Student: The target is bacterial ribosome-binding factor A.

Its sequence is: MVTGGGKRATRVAELLREQIALILLHKSHDPRLKGLTVTGVEMSPDLKQARVFYLLREGADGEQVRTALKKALGFIKQELAREHLLRVMPEFFFLPDTGLDKAARLEELLHSLEVPESEKEPKG

The starting antibody Fv is: VH: EVKLVESGGGLVQPGGSLKLSCATSGFTFSNYDFYWVRQNSEKRLEWVAFISGGGSKIFYADIVKGRFTISRDNAKNTLYLQMSRLKSEDTAMYYCTRVWEIIAMNGSTGPVFRDWGQGTLVTVSA VL: DIQMTQTTSSLSASLGDRVTISCRASQDVSKNLNWYQQKPDGTVKLLIFYTSLPQSGVPSRFSGSGSGTDYSLTISNLEQEDIATYFCQQSYSFPLTFGGGTKLEIL

This is the structural model for those sequences.
């Protein structure tokens, strides 16, 4: 249940998504990370665990991107600590954004704005 | 909805051949790595073959190497396992699985068998 | 190869019980340990990955723990739908290996 714990976990998740995306885009110098986009973050209700979802750009070498991300973990943690967004640094897990997870995330966003014409398969 | 549907199993004599298929839907097939995993009559699970999203990396369990060929058709969103020179110990339920590769903060990574098909039974019997 | 051992092959319990299923690796797997549920009809689902992370949709009564070589899956408040065989699987090093399974039956 990723929505347990209410508004604080959701707020923290969005802050982390923004900061991790900025770190990867602007502060990392590894060109292999240019093929990675952070699409969302889900926090555990106790804020101890964060699931960071990502997509790979078409044509990106997934193994090279994952290797670069693995090497960048310490740097990401260090940069996040400098922002003082959290009292205790959560344990991060980077996961690919699946069609199911992406569709569910997109559906949630669209319900808060406007729903586009049905042109896609239903989300699972 | 993510779906994986295996087919092509059946009864075959030792030395025979079968081609298994796994039809997929509900996700962008080419983005994901796949395994075939089998469960024998003693209910033990073991990996059989792996293919990467682009198809460039392929690995086999030692016991099937040289006899089985994994392949994918990204235009048809379908995974295949060509099995040749079948032996009685190849009797098993064969599952296709879609893989997540997780990366934990401590740097460890590992595949997770995220989605499983219902399986297709292969029986090799004289 | 890393050998995964589930010493209890079969376990009986009553509805509402708390059960714990153990899994031991022949060497440290650094929490790269996953749990799967196989229903009697053969359907397999991911329950827990990386020792303790529940898959989306998994009831909260399922939890995982462990470190090093020793891992466990706990089911609290056992329900009828939990009749299944539970497998651990390590993803720390190739080749990927599974435990032998623990079949859970409800009295």
């Amino acid at each position: 249940m990723v929505t347990g714990g209410g508004k604080r976990a959701t707020r923290v998740a969005e802050l982390l998504r923004e900061q991790i995306a900025l770190i990867l885009l602007h502060k990392s110098h590894d060109p292999r990370l240019k093929g990675l986009t952070v699409t969302g973050v889900e926090m555990s209700p106790d804020l101890k665990q964060a699931r960071v979802f990502y997509l790979l750009r078409e044509g990106a070498d997934g193994e090279q991107v994952r290797t670069a991300l693995k090497k960048a973990l310490g740097f990401i943690k260090q940069e996040l600590a400098r922002e003082h967004l959290l009292r205790v640094m959560p344990e991060f897990f980077f996961l690919p954004d699946t069609g199911l997870d992406k569709a569910a995330r997109l559906e949630e966003l669209l319900h808060s704005l406007e729903v586009p014409e049905s042109e896609k398969e239903p989300k699972g | 909805e993510v779906k994986l549907v295996e087919s092509g199993g059946g009864l075959v004599q030792p030395g025979g051949s079968l081609k298994l298929s796994c039809a997929t839907s509900g996700f962008t097939f080419s983005n994901y790595d796949f395994y075939w995993v089998r469960q024998n009559s003693e209910k033990r699970l073991e990996w059989v073959a792996f293919i990467s999203g682009g198809g460039s990396k392929i690995f086999y369990a030692d016991i099937v190497k040289g006899r089985f060929t994994i392949s994918r058709d990204n235009a048809k969103n379908t995974l295949y396992l060509q099995m040749s020179r079948l032996k009685s110990e190849d009797t098993a339920m064969y599952y296709c699985t879609r893989v997540w590769e997780i990366i934990a903060m401590n740097g460890s990574t590992g595949p997770v068998f995220r989605d499983w098909g219902q399986g297709t039974l292969v029986t090799v019997s004289a | 190869d890393i050998q995964m051992t589930q010493t209890t092959s079969s376990l009986s319990a009553s509805l509402g019980d708390r059960v714990t299923i153990s899994c031991r690796a022949s060497q440290d797997v650094s929490k790269n340990l996953n749990w799967y549920q196989q229903k009697p009809d053969g359907t397999v689902k991911l329950l827990i990955f990386y020792t303790s992370l529940p898959q989306s949709g998994v009831p909260s009564r399922f939890s995982g723990s462990g470190s090093g070589t020793d891992y466990s899956l706990t089911i609290s408040n056992l329900e009828q739908e939990d009749i299944a065989t539970y497998f651990c699987q390590q993803s720390y090093s190739f080749p990927l290996t599974f435990g032998g399974g623990t079949k859970l039956e409800i009295l």

Tutor: The structures, and every verdict on whether a replacement helps, harms or preserves binding, are computed rather than measured.

Student: Numbering each chain sequentially, what does VH I103Y in CDR-H3 do?

Tutor: It gives a poorer predicted binder, so the starting design remains our reference, the best so far. Isoleucine rests against target R66 and L69. Tyrosine keeps the backbone hydrogen bond to target F94 but leaves R66, lying against L69, K70, L73 and F94. Despite the added contacts, the bulky ring may fit less comfortably between helix and strand.

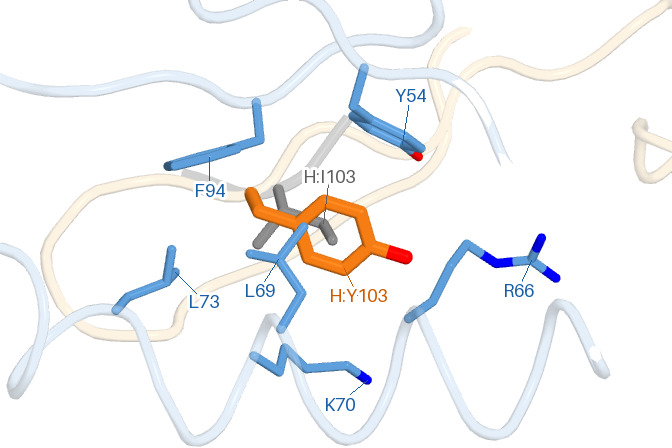
VH I103Y near target R66, L69, K70, L73 and F94, with the old side chain gray, the new one orange and target residues blue. Only one of the repeated predictions is pictured each time, with dashes for its possible hydrogen bonds; some don't hold up in repeat predictions, and the text doesn't count them.

Student: What about VH W100Y, in the same loop?

Tutor: Predicted binding is about the same, and the reference stands. Tryptophan covers target L95, P96 and T98, while tyrosine reaches only L95 and P96. Nearby, VH E101 trades packing against target R66 for a salt bridge with it. Either aromatic ring seems adequate here.

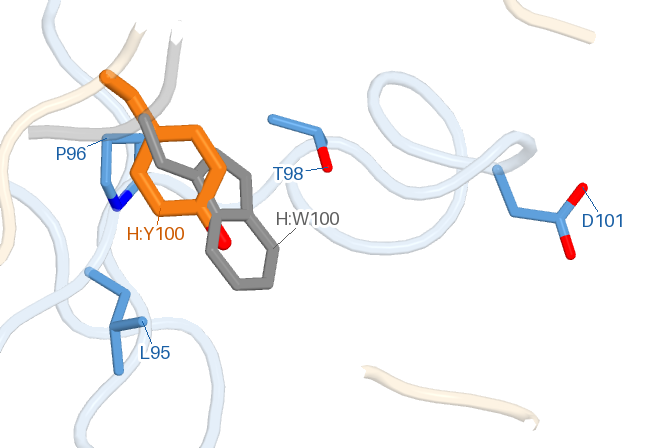
VH W100Y beside target L95, P96 and T98.

Student: How does VH A104R, also in CDR-H3, fare?

Tutor: This design is more likely to bind, by the model, and becomes the reference. Alanine touches only target F93. Arginine keeps that contact and adds a salt bridge to target E91, so a long, positive side chain probably suits this aromatic and acidic patch. Its neighbours gain too: VH E101 pairs with target R66, VH I102 meets target F93, and VH M105 reaches target K77.

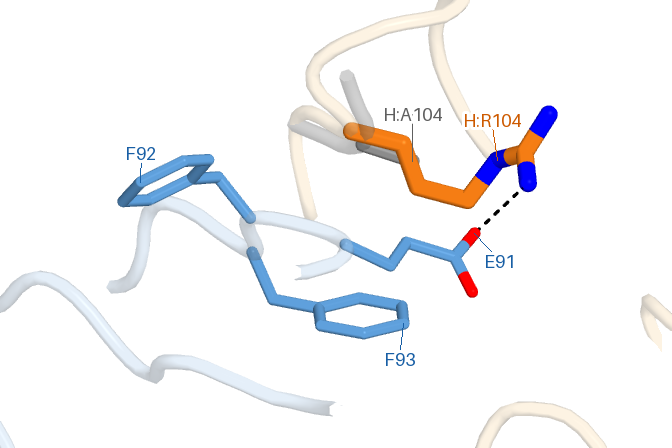
VH A104R with target E91, F92 and F93.

Student: What happens with VH Y32S in CDR-H1 plus VL Y50K in CDR-L2?

Tutor: The result is a far poorer predicted binder, and neither replacement is kept. In the reference, VH Y32 lies against target P96 and VL Y50 against target F93. The variant cannot be placed reliably on the target, so its contacts are unknown. Losing both rings plausibly removes important packing, but their effects cannot be separated.

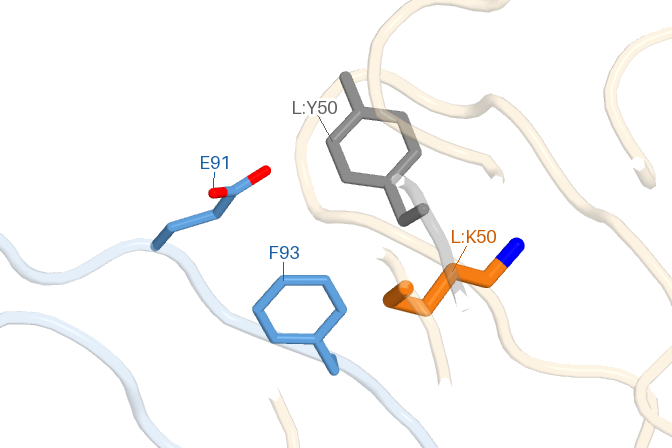
VL Y50K near target E91 and F93.

Student: And the trial combining VH G107S, VL F49G and VL Y50L?

Tutor: By the model, it is less likely to bind, so the reference holds. VH G107 in CDR-H3 grazes target L73, the framework residue VL F49 leans on target L95, and VL Y50 meets target F93. None of the new residues holds a steady contact, and the backbone hydrogen bond from VL P54 to target R51 disappears. Stripping aromatic cover from the target's strand is a likely cause, though no single replacement can be blamed.

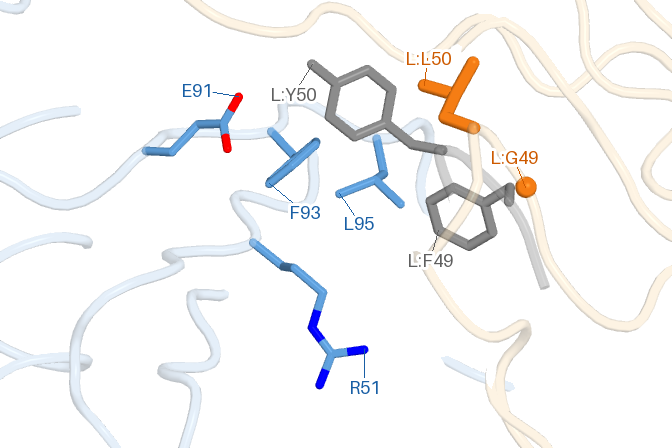
VL F49G and Y50L with target R51, E91, F93 and L95.

Student: What does VH I102E in CDR-H3 do?

Tutor: It makes the design far less likely to bind, by the model, and is dropped. Isoleucine sits against target F93 and L95, whereas glutamate leaves no dependable picture of the complex. Presumably this greasy patch cannot repay the cost of taking a charged group out of water.

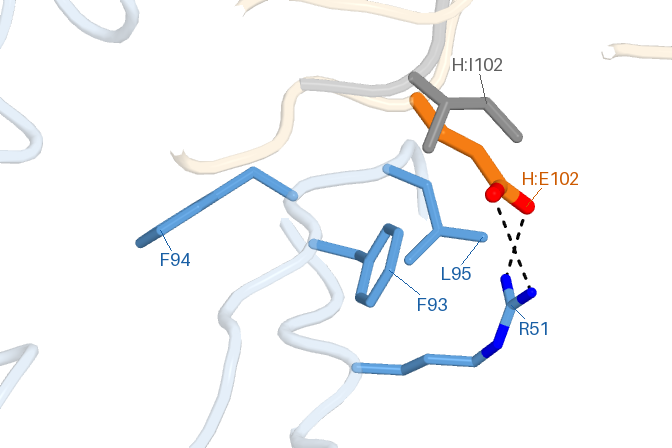
VH I102E near target R51, F93, F94 and L95.

Student: How about VH G54S in CDR-H2 with VH R114H in CDR-H3?

Tutor: Together they make a better predicted binder, our new reference. Glycine has no lasting contact, but serine hydrogen-bonds to E63 on the target's helix. The gain comes even though VH D33 now lies near that same negative charge. VH position 114 makes no steady contact as either arginine or histidine. The new hydrogen bond is a plausible explanation, but this trial does not isolate it.

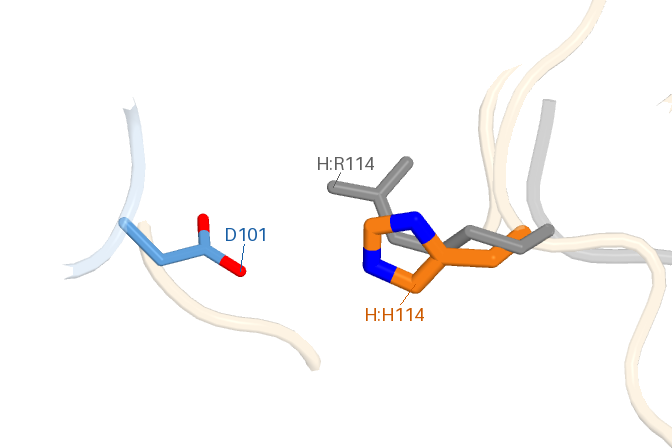
VH R114H shown with target D101.

Student: What comes of VH N31Q, E101D and R104K together?

Tutor: The design is about as likely to bind, by the model, so the reference is unchanged. In CDR-H1, glutamine preserves asparagine's packing against target L56 and its backbone hydrogen bond to target R66, and adds a bond to the backbone of target R57. In CDR-H3, aspartate still forms salt bridges with target R66 and K70, and lysine with target E91. These conservative replacements retain the main chemistry, which may be why little changes.

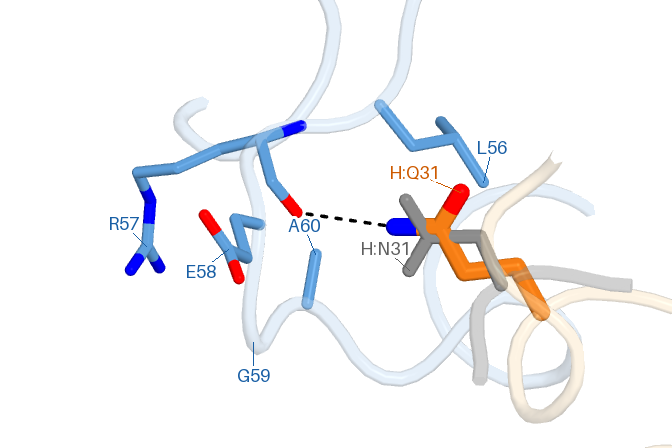
VH N31Q beside target L56, R57 and E58.

Student: And VL S52N, in CDR-L2?

Tutor: It is neither a better nor a poorer predicted binder, and is not carried forward. Serine has no stable contact and asparagine only brushes target Q49, apparently too lightly to matter.

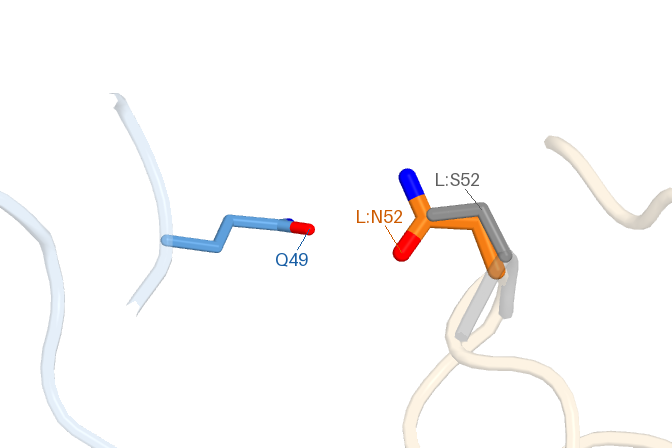
VL S52N next to target Q49.

Student: What if VH N31Q and VL S52N are combined with VH G110L in CDR-H3?

Tutor: That yields a better predicted binder, and all three enter the reference. VH Q31 again adds a bond to the backbone of target R57, and VL N52 skims target Q49. VH position 110 has no steady contact before or after. Meanwhile, VH E101 loses its salt bridge to target K70, VH I102 leaves target L95, and VH I103 leaves target L73. The contacts do not readily explain the gain. Leucine is the only newcomer, but it may depend on the other two replacements.

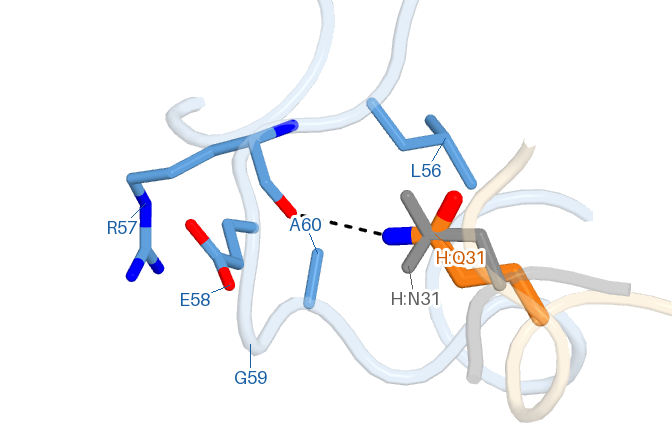
VH N31Q alongside the target stretch from L56 to A60.

Student: How does VH G53S in CDR-H2 turn out?

Tutor: Predicted binding stays about level, so glycine remains. It just reaches target E63, and serine adds only a glancing contact with target R66. A hydrogen bond also appears between VL Y50 and target E91, without evident benefit.

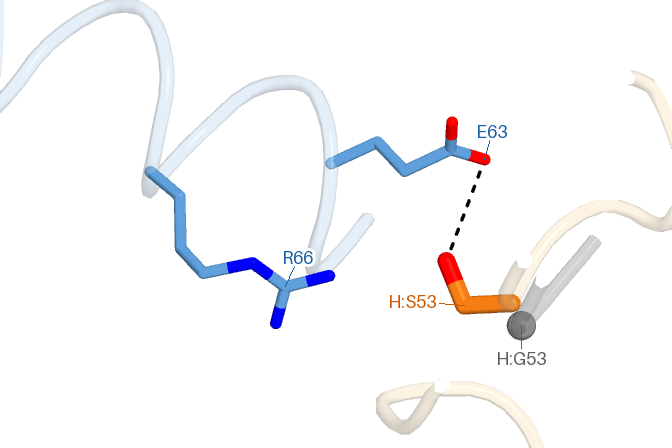
VH G53S near target E63 and R66.

Student: What about VH Q31W and R104W with VL Y50L?

Tutor: This is a far poorer predicted binder, and the reference stays. VH W31 lies against target L55 and L56 but lacks glutamine's bond to target R57. VH W104 touches target E91 and F93 but cannot form arginine's salt bridge. VL L50 still meets target F93. Nonpolar bulk may be a bad exchange for those polar partners and the tyrosine ring, although each replacement's share is unknown.

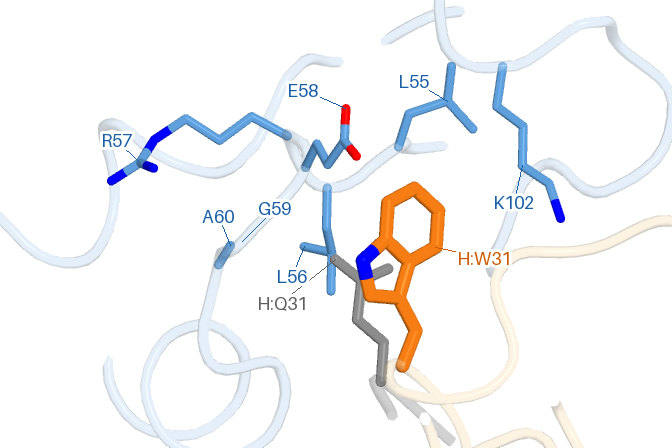
VH Q31W with target L55, L56 and R57.

Student: What is the effect of VL Q55Y in CDR-L2?

Tutor: The model finds it about equally likely to bind, and the reference keeps glutamine. Both side chains merely graze target R51, suggesting a tolerant edge position. VH I102 regains contact with target L95, to little apparent effect.

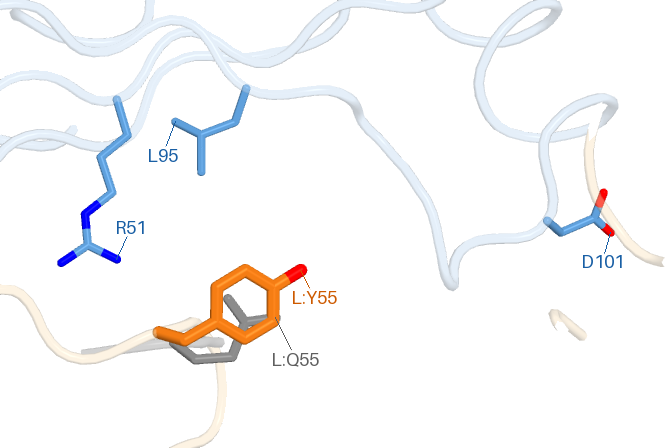
VL Q55Y near target R51, L95 and D101.

Student: And VH I103E, back in CDR-H3?

Tutor: Binding becomes less likely, by the model, so isoleucine stays. In this reference it nestles against target R66, L69 and K70. Glutamate retains only L69 and the backbone bond to target F94, and forms no salt bridge with either basic residue. Since tyrosine also does worse here, the site seems to prefer a compact, nonpolar side chain.

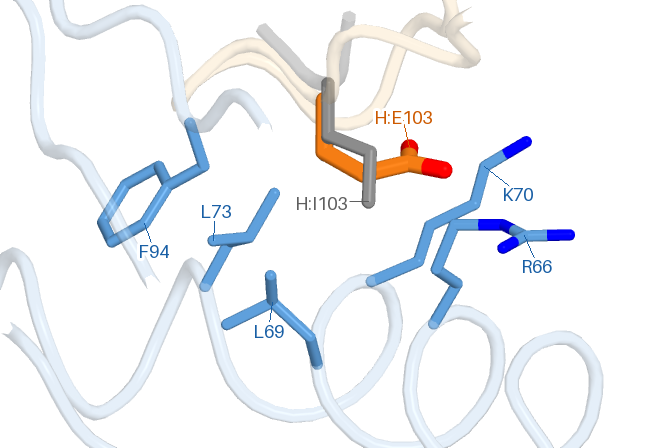
VH I103E among target R66, L69, K70, L73 and F94.

Student: What does VH R104K do on its own?

Tutor: It gives a comparable predicted binder, and arginine is retained. Lysine still rests on target F93 but here lacks the salt bridge to target E91, which instead accepts a hydrogen bond from VL Y50. That particular bridge therefore looks dispensable, and a long, positive side chain may be enough.

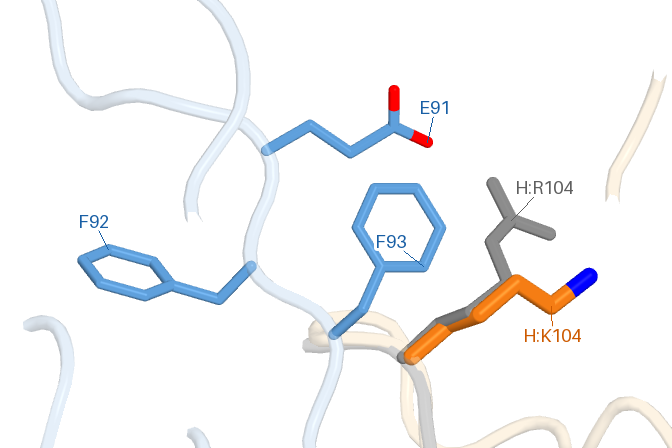
VH R104K beside target E91, F92 and F93.

Student: Which design is best overall?

Tutor: It is the reference carrying VH N31Q, G54S, A104R, G110L and R114H with VL S52N. It is a far better predicted binder than the start, with a confidently modelled interface.

Its sequence is: VH: EVKLVESGGGLVQPGGSLKLSCATSGFTFSQYDFYWVRQNSEKRLEWVAFISGSGSKIFYADIVKGRFTISRDNAKNTLYLQMSRLKSEDTAMYYCTRVWEIIRMNGSTLPVFHDWGQGTLVTVSA VL: DIQMTQTTSSLSASLGDRVTISCRASQDVSKNLNWYQQKPDGTVKLLIFYTNLPQSGVPSRFSGSGSGTDYSLTISNLEQEDIATYFCQQSYSFPLTFGGGTKLEIL

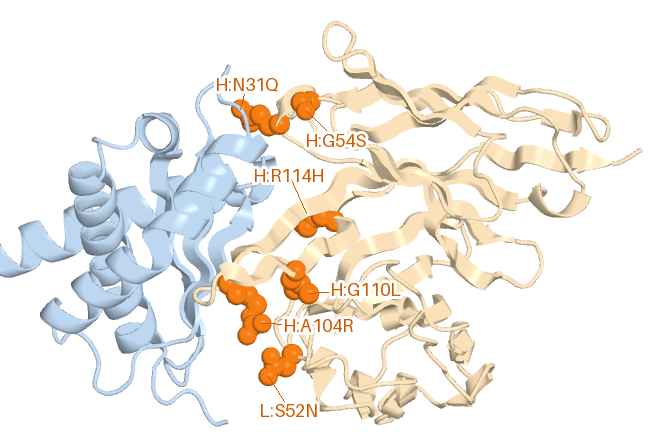
The final complex, with the target pale blue, the binder pale orange and side chains that differ from the start as orange spheres.

Student: So what does this target want from a binder?

Tutor: The predictions favor a CDR-H3 that runs along the target's strand, with backbone hydrogen bonds from VH I103 to target F94 and from VH M105 to target F92. Those two nonpolar side chains also lie against the helix, while VH I102 covers target F93. An aromatic ring suits VH 100, over target L95 and P96, and arginine or lysine suits VH 104, beside target E91.

Around that core, the favored design keeps aromatics at VH 32, VL 49 and VL 50, and offers hydrogen bonds from VH Q31 to target R57 and from VH S54 to target E63, though the evidence for these comes from combined replacements. The predictions argue against glutamate at VH 102 or 103, tyrosine at VH 103, removing the flanking aromatics in pairs, and combining tryptophans at VH 31 and 104 with leucine at VL 50.